The binder covers a largely hydrophobic stretch of β-strands, edged by acidic loops, on the putative outer membrane protein RP075 of Rickettsia prowazekii.

The target sequence is: KNIYDNVDDANYDSTQYYENEGSLLFKMRLGGIFASAKQKGLPTHSSIQAVSVGEVAKNGYGGDASTTIFFNNYLAAELSLGFNVLRTKYTSLAAVAHNYGVDNVKLGKHKPIYMIPATLTGQFHIAPYGGIRPYIGIGYHGSYMLTQATGLKIRNGYNIVGQIGVDFYAKDDTLINMDVRQFFLKPKLEYKPNLVGNKKVTSKVKLNPLIVSIGIGFTF

The starting design, a 76-residue minibinder, is: SEIIEIIKKIFENKGGKKSRRKLIKKLIKTMKKEGLPPIKAFAILYIVQMALAFQKITKDKKKAFSFAQSQVEKIL

In silico complex, binder last:
């Protein structure tokens, strides 16, 4: 037992400059999701208006939980799992069916689009000193996509994600986190036969959700 | 398994943050030694950290460890 170890531990503030190597950080976040996507038009032989998921997927909300592993004071990796809900516009499905000559489609109640991303980012923590610790990050996501809208199937997407954030450290190894992530996501929409007859119709939607979130975290 | 034993020690830890970090580093090294794919190692760390957060909130060590053990055994 080293007498200096006891004295040094008592004098240091746990939120001050400190060795981060091997430390873990767990966060739980809630956020708003902003997607104002414009899609390419549907491949048709008529004057059918383009159907955009962005027109049906506006403000949404969600949450995620993440773990971060520090390799040194500056470099870290974060793995995040999220659950996000995007609202849809009812009339887009009816418009698609009508344009393919399918009228009187019984449309159910409003059906959201769900996005379940698994995200891995490499992060650079710009000033890993004191109680305010900003970071930037880049990485990849794989997002499981689904909707219960009748006649519509949405495909999973994989692409890059950019991230910026800041951790505000508090007592008891807790923190408040603010995080912004820009997802790049252009999922395919498949329109099933009950909307478009026996043709296979797909479209690509530039969704690219921006997630702005706040959360709490724990260091370990 | 050796991984579960280290996880148990993490939840039984009375020695504070520095002691817990040493146990977590040992867990990471053991997962590497046993050849776990990185995705499984991250999943296990995710589960352990979530359970530790729940323990800090609920103050229930037994339930937190039981949850972590159950989920980690499914991954192993």
């Amino acid at each position: 037992k080293n007498i200096y170890d006891n004295v040094d531990d008592a004098n240091y503030d746990s939120t001050q400059y400190y060795e981060n190597e091997g430390s873990l950080l767990f966060k739980m976040r809630l956020g708003g999701i902003f997607a104002s996507a414009k899609q390419k038009g549907l491949p048709t032989h008529s004057s059918i208006q383009a159907v955009s998921v962005g027109e049906v997927a506006k403000n949404g909300y969600g949450g995620d939980a993440s773990t971060t592993i520090f390799f040194n004071n500056y470099l870290a990796a974060e793995l995040s799992l999220g659950f996000n809900v995007l609202r849809t516009k009812y009339t887009s499905l009816a418009a698609v069916a009508h344009n393919y000559g399918v009228d009187n489609v019984k449309l159910g109640k409003h059906k959201p689009i769900y996005m379940i991303p698994a995200t891995l980012t490499g992060q650079f923590h710009i000033a890993p000193y004191g109680g305010i610790r900003p970071y930037i990050g880049i990485g990849y996501h794989g997002s499981y996509m689904l909707t219960q809208a009748t006649g519509l199937k949405i495909r999973n997407g994989y692409n890059i994600v950019g991230q910026i954030g800041v951790d505000f450290y508090a007592k008891d190894d807790t923190l408040i986190n603010m995080d912004v992530r820009q997802f790049f996501l252009k999922p395919k929409l498949e329109y099933k036969p009950n909307l478009v007859g026996n043709k296979k119709v797909t479209s690509k939607v530039k969704l690219n959700p921006l997630i702005v979130s706040i959360g709490i975290g724990f260091t370990f | 398994s050796e991984i579960i034993e280290i996880i148990k020690k993490i939840f039984e830890n009375k020695g504070g943050k520095k002691s817990r970090r040493k146990l977590i580093k040992k867990l990471i090294k053991t997962m590497k030694k046993e050849g776990l794919p990185p995705i499984k190692a991250f999943a296990i760390l995710y589960i352990v950290q979530m359970a530790l957060a729940f323990q800090k909130i609920t103050k229930d060590k037994k339930k937190a460890f039981s949850f972590a053990q159950s989920q980690v055994e499914k991954i192993l």

Every structure and binding outcome here is predicted, and none has been measured. Binder helix 3 lays F42, Y46, Q49, M50 and A53 across the strands, while helix 2 reaches target L24, D173 and the terminal F220. Each variant is built on the best design so far, which I call the parent.

Swapped into the parent, K17H and K18H impair predicted binding. Binder K17 had a salt bridge to target D173 and a hydrogen bond to T219, whereas K18 only grazed target D9. Mostly neutral histidine would replace that charge poorly, but the variant cannot be placed reliably on the target, so this is only an inference.

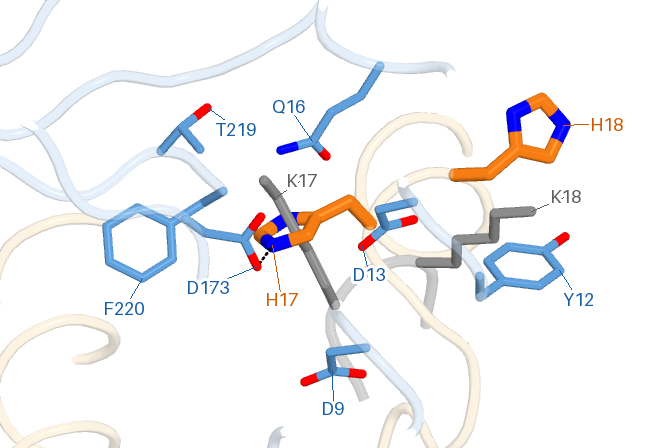
Binder K17H and K18H near target D9, D173 and T219, with old side chains gray, new ones orange and target residues blue. Throughout, dashed lines are the polar contacts of just the one model drawn; a bond that most other predictions lack is treated as absent in the text.

Think of Y46L as an upgrade to modelled binding. The tyrosine lay against target A65, S66, T67 and L81 and hydrogen-bonded to the A65 backbone. Leucine gives up that bond and L81 but reaches target F26, so a compact hydrophobic side chain may settle more easily here. It is carried forward.

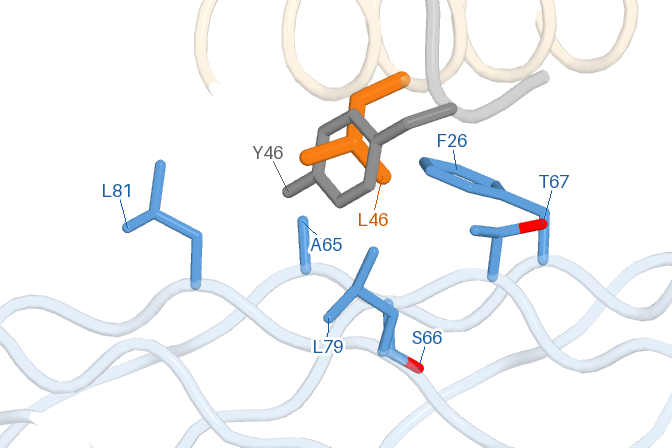
Binder Y46L among target F26, A65, S66, T67 and L81.

Once L46H and K56R are introduced, the design is expected to bind far more weakly. In the parent, L46 sits against target F26 and A65 through T67, and binder K56 hydrogen-bonds to the target D172 backbone. No dependable binding mode emerges for the variant, so there are no new contacts to say which substitution does the damage.

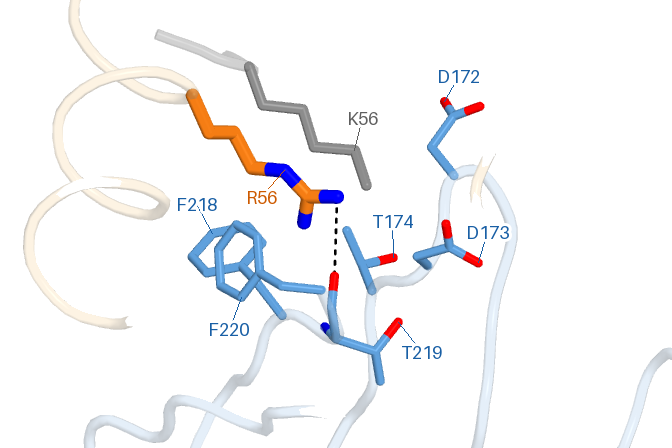
Binder K56R beside target D172, D173 and F218.

With F42A, the design ranks above the parent in predicted binding. The phenylalanine spread over target T67, L79, S80 and L81; alanine keeps only L79, while binder L46 picks up target L81. Removing the ring plausibly lets this part of the helix seat better. This becomes the parent.

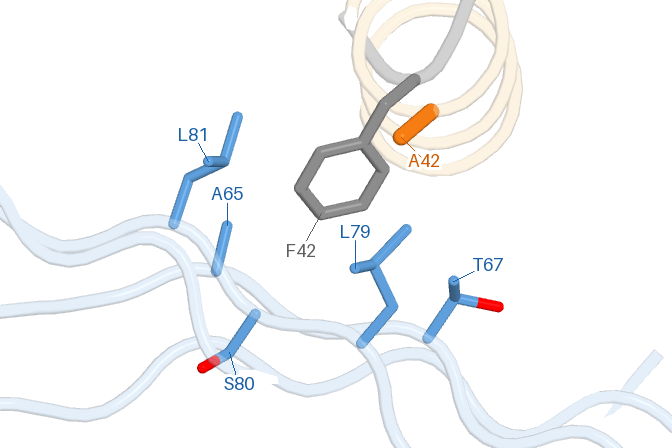
Binder F42A facing target T67, L79, S80 and L81.

Put into this parent, L46H and A53F weaken computed binding. Binder H46 keeps much of leucine's footprint and adds hydrogen bonds to target T67 and the backbones of A65, T67 and L79. Binder F53 reaches target M28 and I216 and keeps F218, but loses the F26 contact that alanine had. The added contacts do not readily explain the decline, and the pair is not kept.

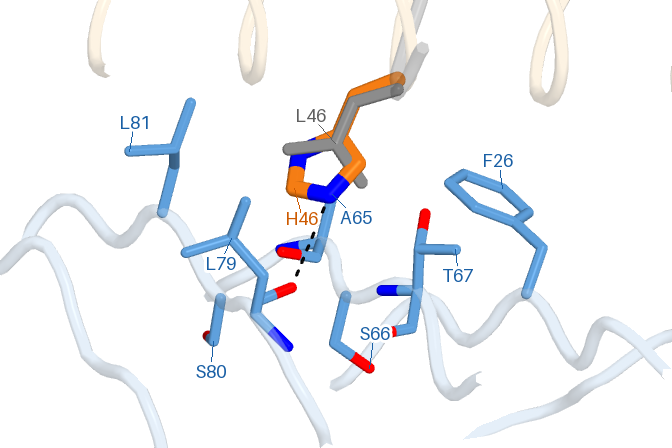
Binder L46H among target F26, A65, T67, L79 and L81.

Count K18P with Q49A as a predicted gain. Binder position 18 has no lasting target contact before or after. At 49, alanine gives up glutamine's hydrogen bond to target T67 and nestles against L24 as well as F26. The binder shifts, and its K25 forms a salt bridge with target E21. Location makes Q49A the likelier cause, though neither substitution is isolated, and both go forward.

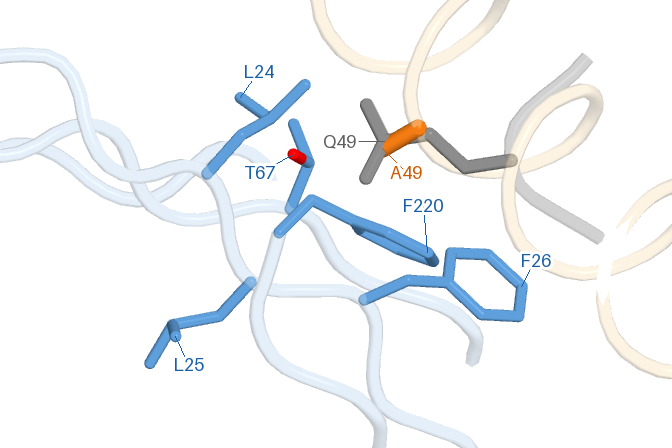
Binder Q49A next to target L24, F26 and T67.

Once S19E is in place, the design is probably a weaker binder in the prediction. Neither serine nor glutamate touches the target consistently, and binder K56 even gains a salt bridge to target D172. The contacts do not account for the result, and serine stays.

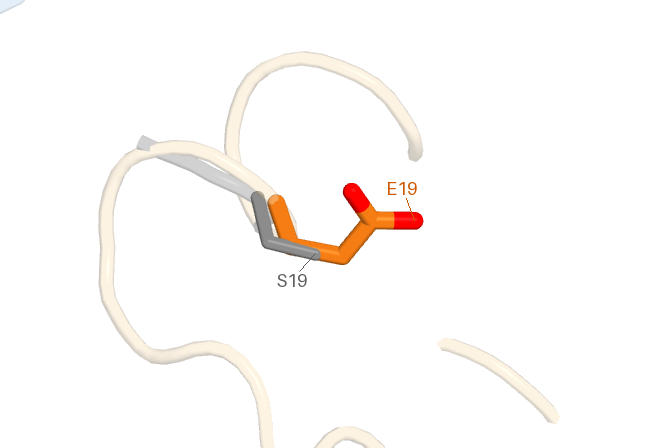
Binder S19E, with no target residue near enough to draw.

With L46H and A53F on the present parent, the design ranks far above it in predicted binding. Binder H46 adds target A65 and L81 to leucine's contacts and hydrogen-bonds to T67 and the A65 backbone. Binder F53 now holds target F26 along with M28 and F218, a good setting for an aromatic ring. Only K18P and Q49A separate this parent from the one in which the same pair did harm. My inference is that trimming binder Q49, which also engaged target T67, allows a pose that suits the rings. Both substitutions are kept.

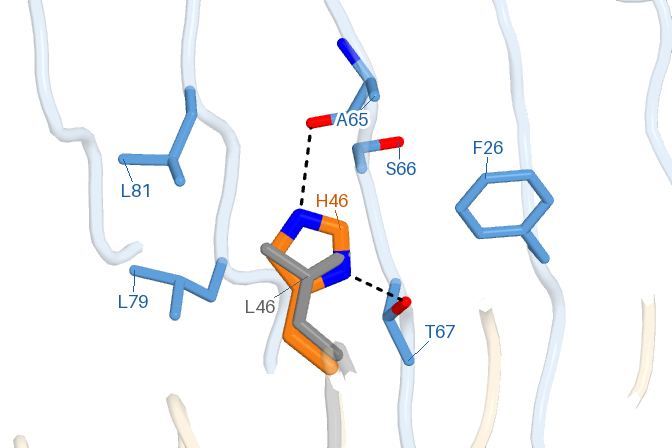
Binder L46H with target F26, A65, S66, T67, L79 and L81.

Swapped into the new parent, L45H and F53W sharply impair modelled binding. Binder L45 spanned target L24 and I69, and histidine retains only L24. Tryptophan meets the same target residues as phenylalanine, but the binder moves and its R20 leaves target F220. Polarity on a greasy patch, excess bulk at 53, or both could be responsible.

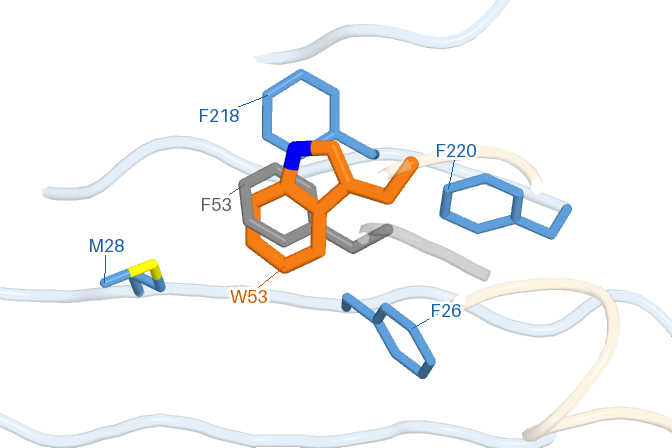
Binder F53W against target F26, M28, F218 and F220.

Think of H46V as a large downgrade in predicted binding. Valine touches only target T67, losing the histidine's hydrogen bonds and its broad contact with F26, A65, S66, L79 and L81. This single substitution shows that H46 matters in this parent, presumably because it offers reach and polar atoms that a short, branched side chain lacks.

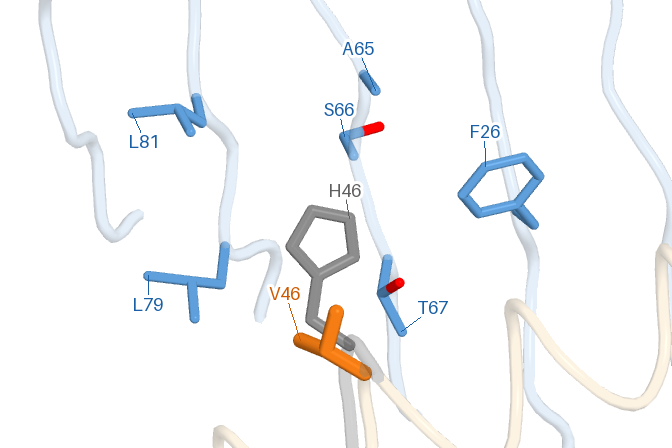
Binder H46V among target F26, A65, T67, L79 and L81.

Once I24A is introduced, the design becomes a weaker binder by computation. Binder I24 rested on target G22 and L24, while alanine only brushes G22. Glycine leaves an open spot on a strand, and it likely takes a sizeable hydrophobic side chain to cover it. Isoleucine stays.

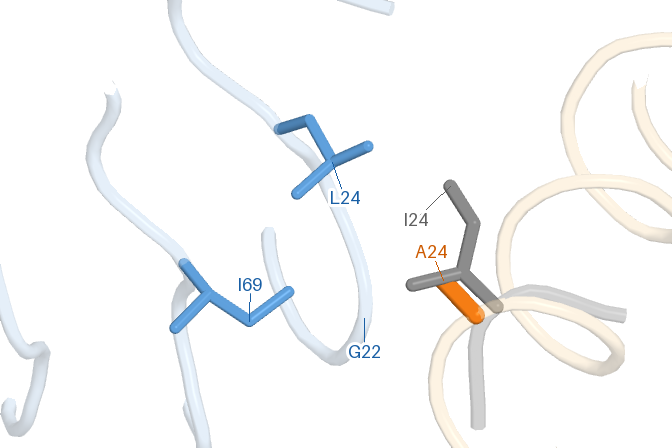
Binder I24A opposite target G22, L24 and I69.

With M50L, the design ranks about level with the parent in expected binding. Either side chain leans on target F26, which suggests that both supply enough hydrophobic surface. Elsewhere, binder K22 gains a salt bridge to target D9 as binder K25 loses its own to target E21. The parent keeps methionine.

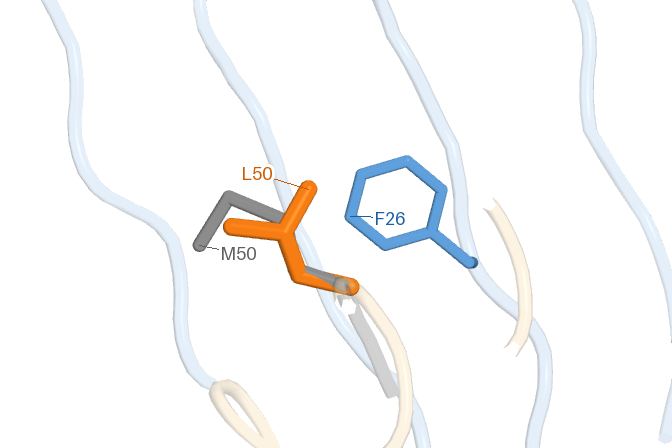
Binder M50L beside target F26.

Placed in the parent, I39W and A49L severely reduce predicted binding. Binder I39 skimmed target L79 and L120, and tryptophan finds no stable partner. Leucine at 49 keeps target F26 and T67 but trades L24 for F220. The pose changes, and binder K17 loses its salt bridge to target D173. Leucine may be too large for this close approach, although the tryptophan could share the blame.

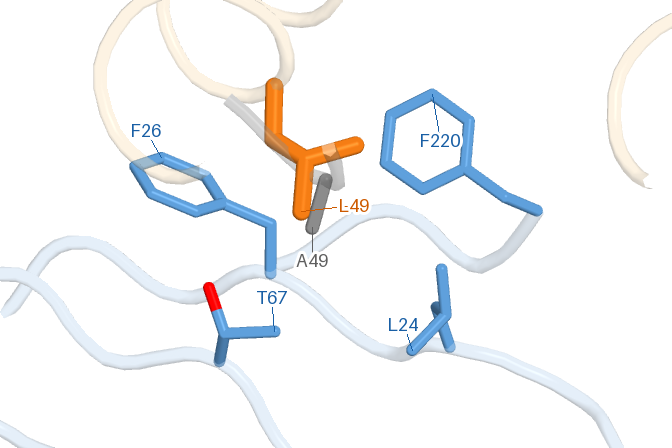
Binder A49L among target L24, F26, T67 and F220.

Regard R21H as roughly neutral for computed binding. Like the arginine, histidine lies along target G22 and S23 and hydrogen-bonds to the F220 backbone. The bond to the target E19 backbone goes, perhaps offset by new contacts from binder K17 to target T219 and F220. Arginine is retained.

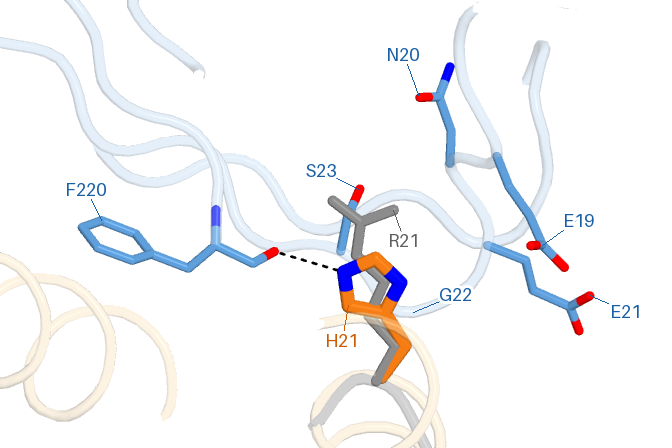
Binder R21H near target E19, G22, S23 and F220.

The best design overall carries K18P, F42A, Y46H, Q49A and A53F. It is predicted to bind far better than the start, with a confidently modelled interface.

Its sequence is: SEIIEIIKKIFENKGGKPSRRKLIKKLIKTMKKEGLPPIKAAAILHIVAMALFFQKITKDKKKAFSFAQSQVEKIL

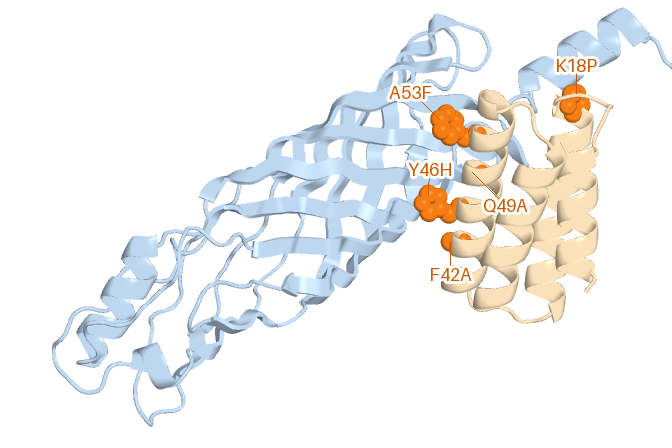
The final complex, with the target pale blue, the binder pale orange and side chains that differ from the start as orange spheres.

Against this target, the predictions favor a helix 3 that pairs small side chains with well-placed rings. Alanine suits binder positions 42 and 49, over target L79 and L24/F26 respectively. Histidine at 46 supplies both packing and hydrogen bonds around target A65 and T67, and phenylalanine at 53 meets target F26, M28 and F218. That pair helps only after Q49A and K18P are present, so a substitution that fails in one pose can deserve another try in the next.

Around this core, the favored binder keeps hydrophobic I24 and L45 over target L24, accepts methionine or leucine at 50 and arginine or histidine at 21, and sets K17 and K25 against target D173 and E21. The predictions argue against restoring a ring at binder position 42, cutting 24 to alanine or putting valine at 46. On the less direct evidence of paired substitutions, they also discourage histidine at 17 or 45, a larger residue at 49, and tryptophan at 39 or 53.